Side-chain substitutions in a minibinder against TusB

The target is TusB, a subunit of a sulfurtransferase complex from an Oceanospirillaceae bacterium. The site lies mainly toward its C-terminus, where a helix leads through a short loop into a strand.

Target sequence: MLHILQTHLSQADLARLLELAQEDDAIVLMDDGVYNQNQLTKPHCSIYVMQSHNEMRGLAAKQFTKPLDMAGLVQLTTNHTNSVSW

The starting design is a minibinder of 94 residues: SRASPEEIAAALAEILREADAVGVDELERRLFAALRRYRLTYLELLEGFVDVIAAGLLSSEPEPFPLPGARVSHQSPVQREVMQRFADRALAEQ

This is the structural model for those sequences.
């Protein structure tokens, strides 16, 4: 499952997402969803952040995240049959 | 004037929803036609595809997810194969 976060979730909703995500899931932080980086705990899956969206907001990649560009995002979408947008 | 990102995403969603009915080769032809009609680069077509997924437009009736406001997109094997072909073309163009 690919999880696409475009908004800053409540701490409770983010914690629930991090708990339900499986090892072969992926999470992508983009748009205002990049602000979720500040509240990450040790995840069960890879978490990616759109690097340009961080840079536009003056943010650097935080612990537990990997930088992603558009080509990488497209590859993630084709690698996961199901996606959830938050 | 030029089509907006929202108009492009809506057009791509209509094409992509037919994937299983038309198959890989015809889906690819329709996406090439959209690319020509809207004057898109391969990368812009892929950005439109991501917009479709993020907006939950692959299904006209997206399934609810356990959290409020979440939208689910399901990709068929046909959609995944054709979009991989365009991703490969975009990379080769760079």
């Amino acid at each position: 499952m690919l999880h696409i976060l475009q908004t800053h979730l409540s701490q409770a909703d983010l914690a629930r997402l991090l708990e339900l995500a499986q090892e072969d899931d992926a999470i992508v932080l983009m748009d205002d969803g990049v602000y979720n980086q500040n509240q990450l705990t040790k995840p069960h899956c890879s978490i990616y952040v759109m690097q340009s969206h961080n840079e536009m907001r003056g943010l650097a990649a935080k612990q537990f995240t990997k930088p992603l560009d558009m080509a990488g995002l497209v590859q993630l979408t084709t690698n996961h049959t199901n996606s959830v947008s938050w | 004037s030029r089509a907006s990102p929202e108009e492009i995403a809506a057009a791509l969603a209509e094409i992509l929803r037919e994937a299983d009915a038309v198959g890989v080769d015809e889906l690819e032809r329709r996406l090439f036609a959209a690319l020509r009609r809207y004057r898109l680069t391969y990368l812009e077509l892929l950005e439109g595809f991501v917009d479709v997924i993020a907006a939950g437009l692959l299904s006209s009736e997206p399934e609810p997810f356990p959290l409020p406001g979440a939208r689910v997109s399901h990709q068929s094997p046909v959609q995944r194969e054709v979009m991989q072909r365009f991703a490969d073309r975009a990379l080769a163009e760079q």

Every structure and binding outcome described here comes from prediction, and none from measurement. In the starting model, binder helix 3 rests against target M70, L73, V74 and T77, while helix 4 offers hydrogen bonds nearby. Binder R71 and S73 pair, backbone to backbone, with target S85 and S83, and a binder loop covers target W86. Substitutions always refer to the binder, and each variant is made from and compared with the running best, initially the starting design.

For F65→L with A70→F, predicted binding to the target is steady. In the binder loop, leucine keeps target V84 but gives up W86, while the new phenylalanine reaches both. One aromatic ring may be standing in for the other. Neither substitution is kept.

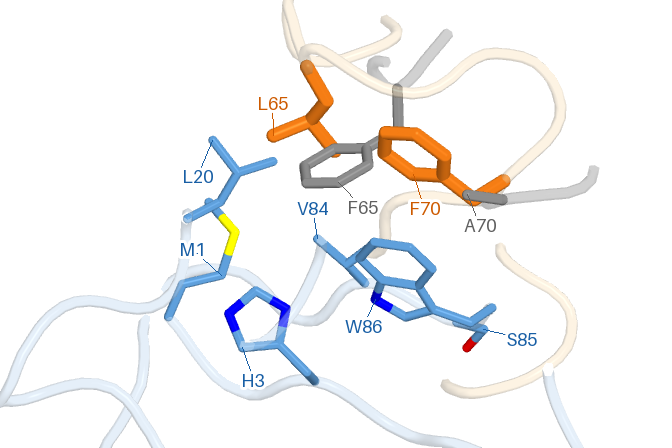
F65→L and A70→F near target V84, S85 and W86, with old side chains in gray, new ones in orange and target residues in blue. The close-ups each come from a single predicted structure, whose polar contacts are dashed; some don't hold up in repeat predictions, and the text doesn't count them.

For binding to the target, S73→H with H74→R is predicted to be harmful. Strand position 73 still pairs with target S83, but the adjoining arginine loses the histidine's contact with target T81 and its hydrogen bond to N82. A long, flexible side chain may fit this corner less well than a compact polar ring.

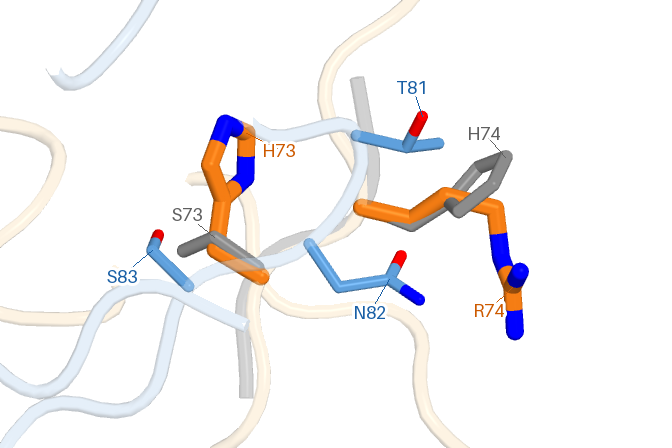
S73→H and H74→R beside target T81, N82 and S83.

The computed affinity of the variant carrying P66→F and Q75→M comes out behind the running best. In the binder's loops, F66 reaches target M1, H3, V84 and W86, but binder F65 loses its hold on the last two. Methionine cannot reproduce glutamine's hydrogen bond to the backbone of target T77, and binder R80 loses its bond to target T81. The new packing apparently fails to repay these losses.

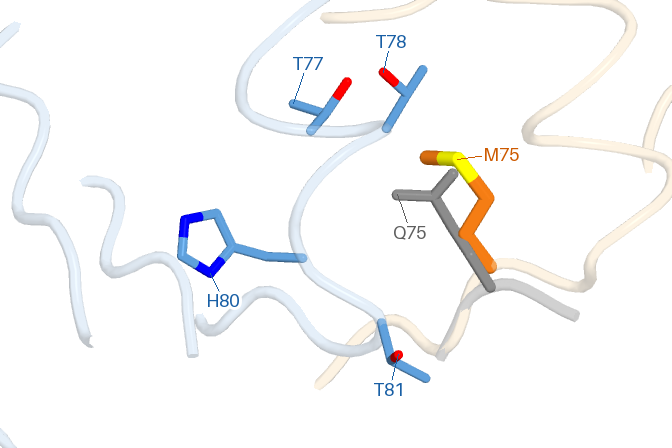
Q75→M with target T77, T78, H80 and T81.

The predicted verdict on R80→Q with M83→S, both in helix 4, is steady binding. Glutamine trades arginine's hydrogen bond to target T81 for one to the backbone of T78, which the new serine only grazes. Exchanging one polar contact for another plausibly costs little, and the starting design stays in place.

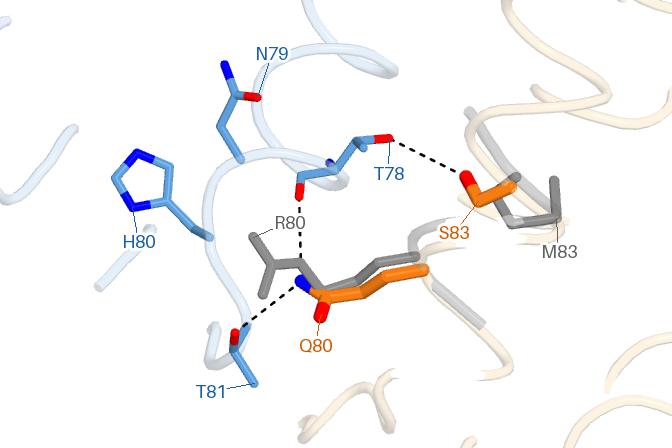
R80→Q and M83→S beside target T78, N79, H80 and T81.

As a result of A54→I with H74→F, expected affinity decreases sharply. Previously, the backbone of A54 in helix 3 bonds to target S85, and H74 bonds to target N82. The variant cannot be placed reliably on the target, so crowding by isoleucine and the loss of histidine's polar ring are only possible explanations.

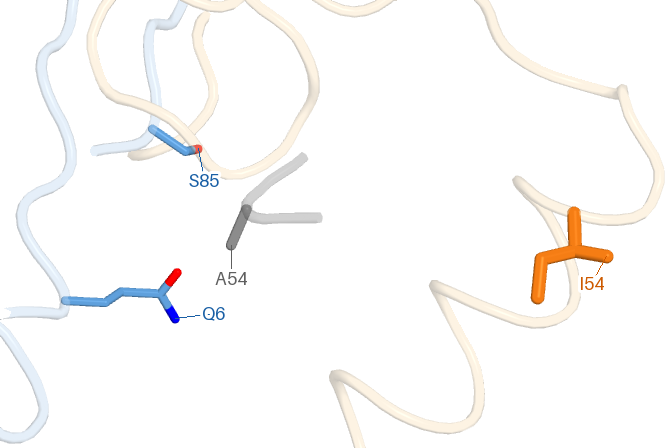
A54→I near target Q6 and S85, with the variant laid onto the earlier design's pose.

For F49→E with I53→K, modelled binding is far lower. In the running best, these helix 3 residues lie by target T77, I53 closely and F49 marginally. The variant again has no dependable pose. Putting charges in place of two hydrophobic side chains could disturb either the interface or the binder's own fold.

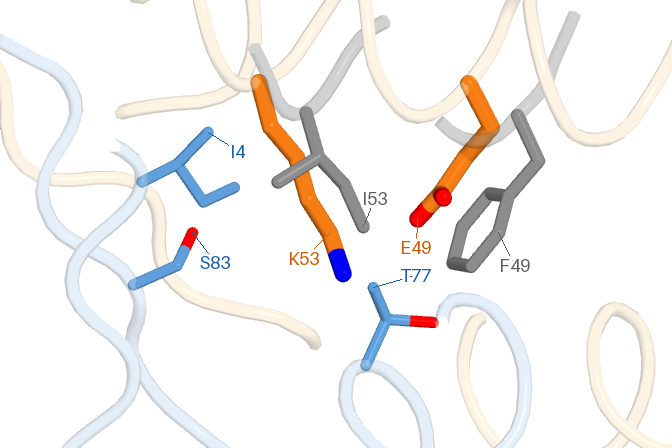
I53→K and F49→E with target I4, T77 and S83.

For binding to the target, L46→A is predicted to be strongly beneficial. Alanine preserves this helix 3 position's contact with target V74. Binder V50 gains target V74 and T77, and binder A70 gains target W86, although binder L43 and H74 lose packing against target M70 and T81, respectively. The smaller side chain may let the helix settle differently. This variant becomes the running best.

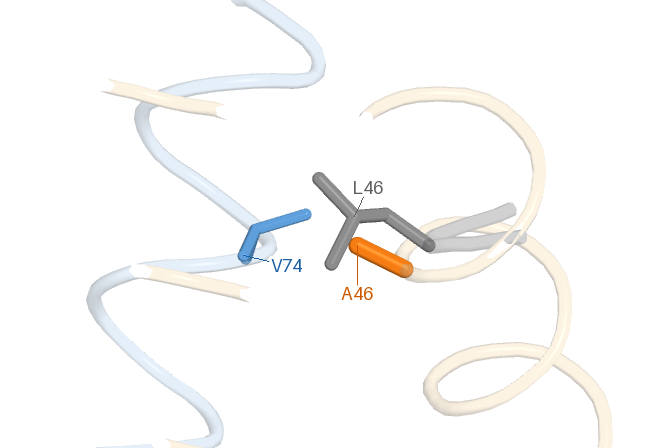
L46→A beside target V74.

Set against that new running best, the L43→V variant comes out behind in predicted affinity. Leucine in helix 3 only brushes target M70, A71 and V74, and valine brushes M70 alone. Such faint contacts explain little, though valine's lower preference for helices may contribute.

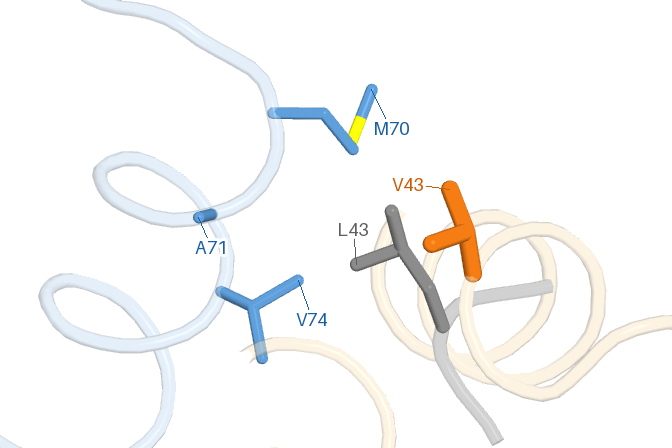
L43→V with target M70, A71 and V74.

The computed verdict on F65→Y is unchanged binding. Either ring at this loop position lies against target V84 and W86, so the added hydroxyl appears to bring neither benefit nor penalty. Phenylalanine is retained.

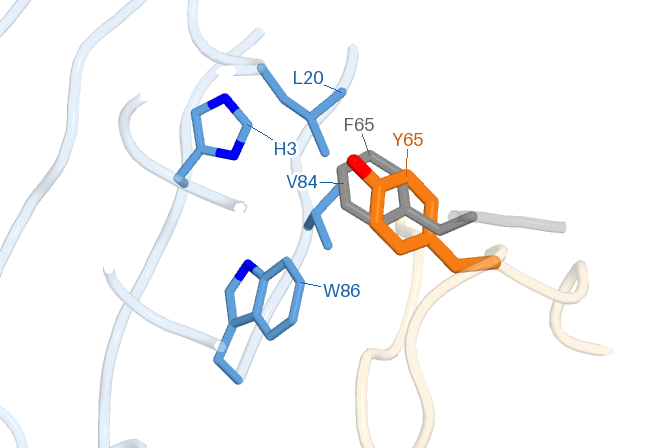
F65→Y among target H3, L20, V84 and W86.

Following Y42→L, expected affinity holds. Neither side chain at this helix 3 position makes a lasting contact with the target, which is consistent with the neutral result. The running best keeps its tyrosine.

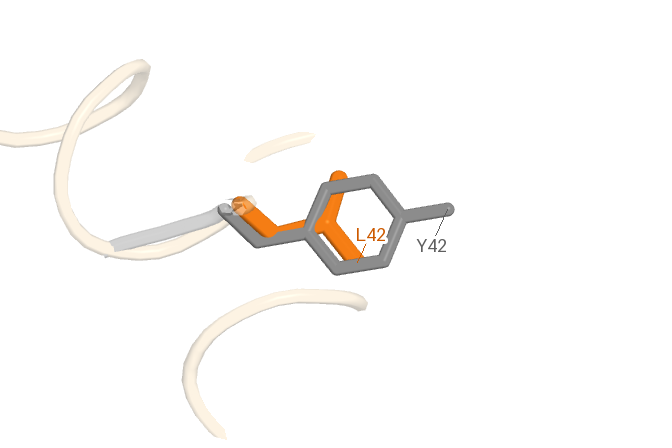
Y42→L, with no target residue close enough to be drawn.

For H74→L with Q94→L, predicted binding is lower. Leucine at loop position 74 cannot form the hydrogen bond to target N82, and binder R80 also loses its bond to target T81. At the binder's C-terminus, L94 fits more closely against target A71 than glutamine does, but this seems insufficient compensation.

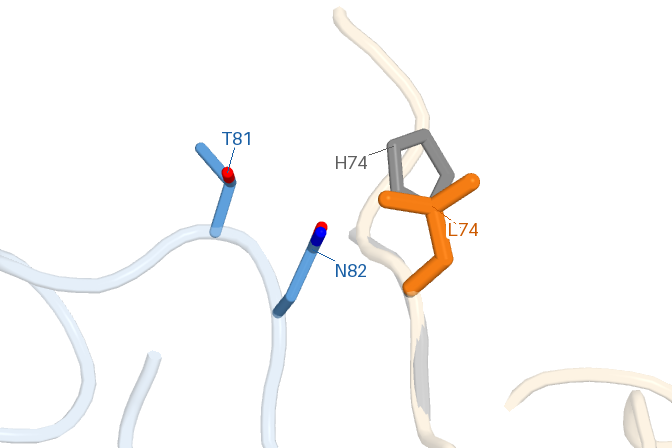
H74→L beside target T81 and N82.

For modelled binding, L67→I with R80→L is harmful. Isoleucine keeps the loop's contacts with target R16 and W86. Leucine at 80 rests on target T78 but forfeits arginine's hydrogen bonds to that residue's backbone and to T81. Lost polar bonding is a plausible cause, although contacts also shift elsewhere and neither substitution is tested alone.

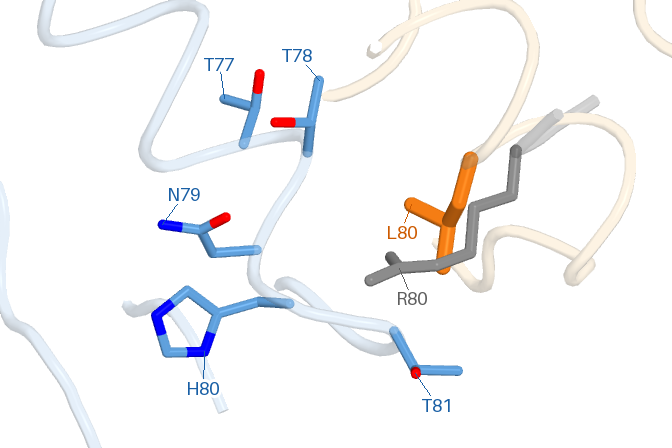
R80→L with target T77, T78, N79, H80 and T81.

The predicted affinity of the variant carrying A46→L and A54→V comes out ahead of the running best. In helix 3, the restored leucine extends from target V74 to M70 and A71. Valine keeps alanine's contact with target I4 and adds Q6, though the backbone bond to target S85 is absent from this model. Binder V50 shifts from target V74 and T77 to M30 and M70.

Both substitutions are carried forward. Because position 46 has reverted, this variant differs from the start only by A54→V, yet it surpasses a design already predicted to be far better than the start. Valine therefore earns the credit relative to the starting design, probably by filling space beside target I4 and Q6.

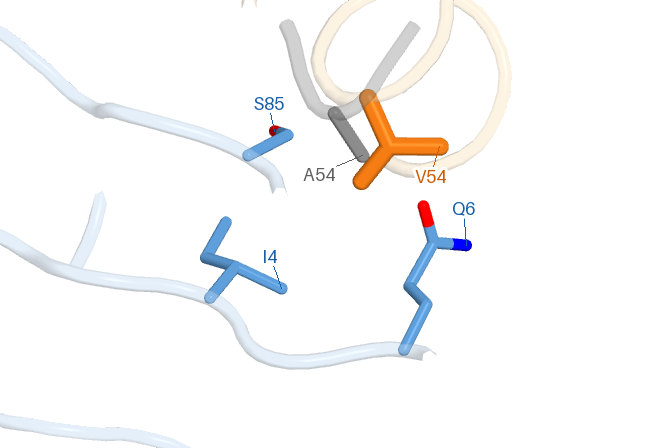
A54→V with target I4, Q6 and S85.

The predicted verdict on F49→Y with A87→K is greatly worsened binding. Position 49 has no stable target contact with either ring. In helix 4, lysine replaces alanine's contact with target V74 by a hydrogen bond to Q75, while binder L46 loses target M70 and A71 and binder V50 loses target M30. The long lysine may push the helices out of register, although the tyrosine could also disturb the binder internally.

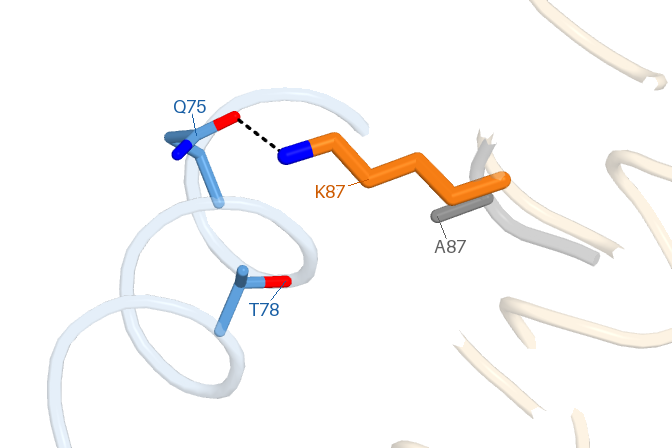
A87→K near target Q75 and T78, with the old binder laid onto the new pose.

As a result of F65→M with S73→Q, computed affinity decreases sharply. Methionine still touches target V84, and strand position 73 still pairs with target S83, so the direct contacts do not explain the loss. Nearby, binder I53 leaves target T77, binder H74 loses a bond to the backbone of target T81, and binder Q75 rearranges its hydrogen bonds, suggesting an indirect effect.

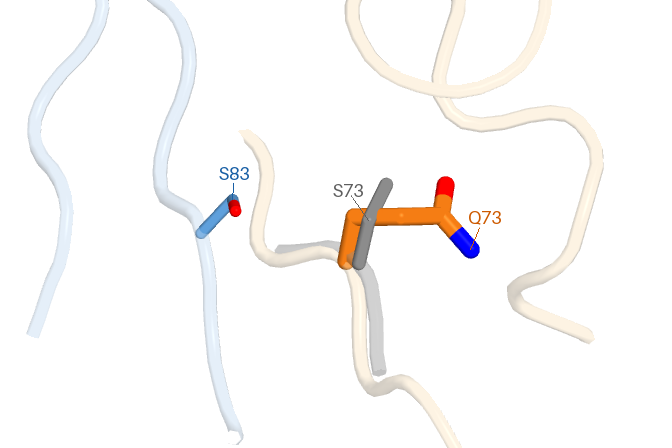
S73→Q opposite target S83.

For Y42→L with R80→K, predicted binding is higher, and both substitutions are kept. Position 42 still makes no lasting target contact. Lysine, like arginine, lies against target T78, but its hydrogen bond goes to the backbone of H80 instead of T78. Further along helix 4, binder A87 gains target A71 and binder D88 bonds to target Q75. Since Y42→L alone is neutral in an earlier background, lysine is the likelier contributor, though it is never tested separately.

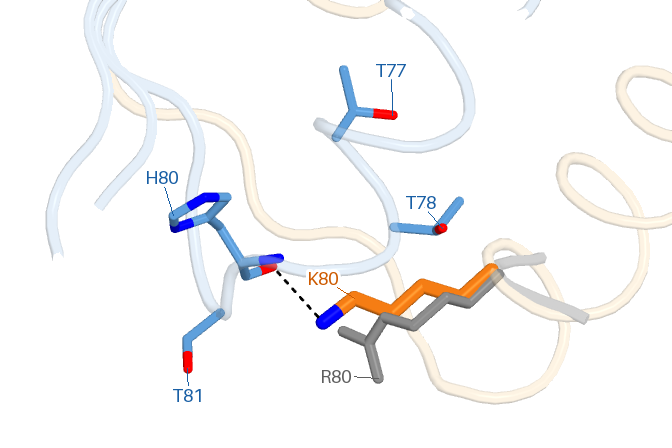
R80→K with target T77, T78, H80 and T81.

This last variant is the best overall, with a confidently modelled interface and far better predicted binding than the start. It carries Y42→L, A54→V and R80→K.

Final sequence: SRASPEEIAAALAEILREADAVGVDELERRLFAALRRYRLTLLELLEGFVDVIVAGLLSSEPEPFPLPGARVSHQSPVQKEVMQRFADRALAEQ

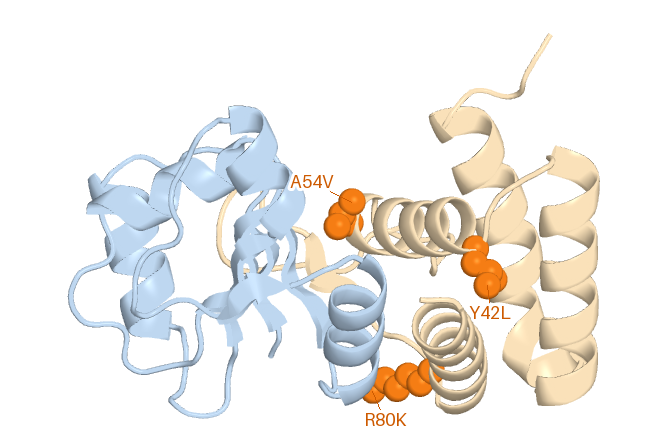
The final complex, with the target in pale blue, the binder in pale orange and side chains that differ from the start as orange spheres.

Against TusB, the predictions favor a hydrophobic face on binder helix 3, with L43, L46, V50 and I53 covering the target helix from M70 to T77. Size matters on this face. Position 43 prefers leucine to valine, position 46 can accommodate alanine or leucine, and position 54 benefits from a valine reaching target I4 and Q6. Isoleucine at 54 and charges at 49 and 53 are best avoided, as is lysine in place of the small A87 on helix 4, although each appears only alongside another substitution.

Beside that face, the predictions favor backbone pairing of binder R71 and S73 with the target's last strand, and an aromatic ring, such as binder F65, over target V84 and W86. Around the target segment from T77 to N82, they favor polar side chains: binder H74, Q75 and Q84, and a hydrogen-bond donor at 80, with lysine in the best design. Every variant that enlarges binder S73 or puts a hydrophobic residue at 74, 75 or 80 is predicted to bind less well. These too are paired changes, but together they suggest that added hydrophobic contact is a poor exchange for the hydrogen bonds at this edge of the site.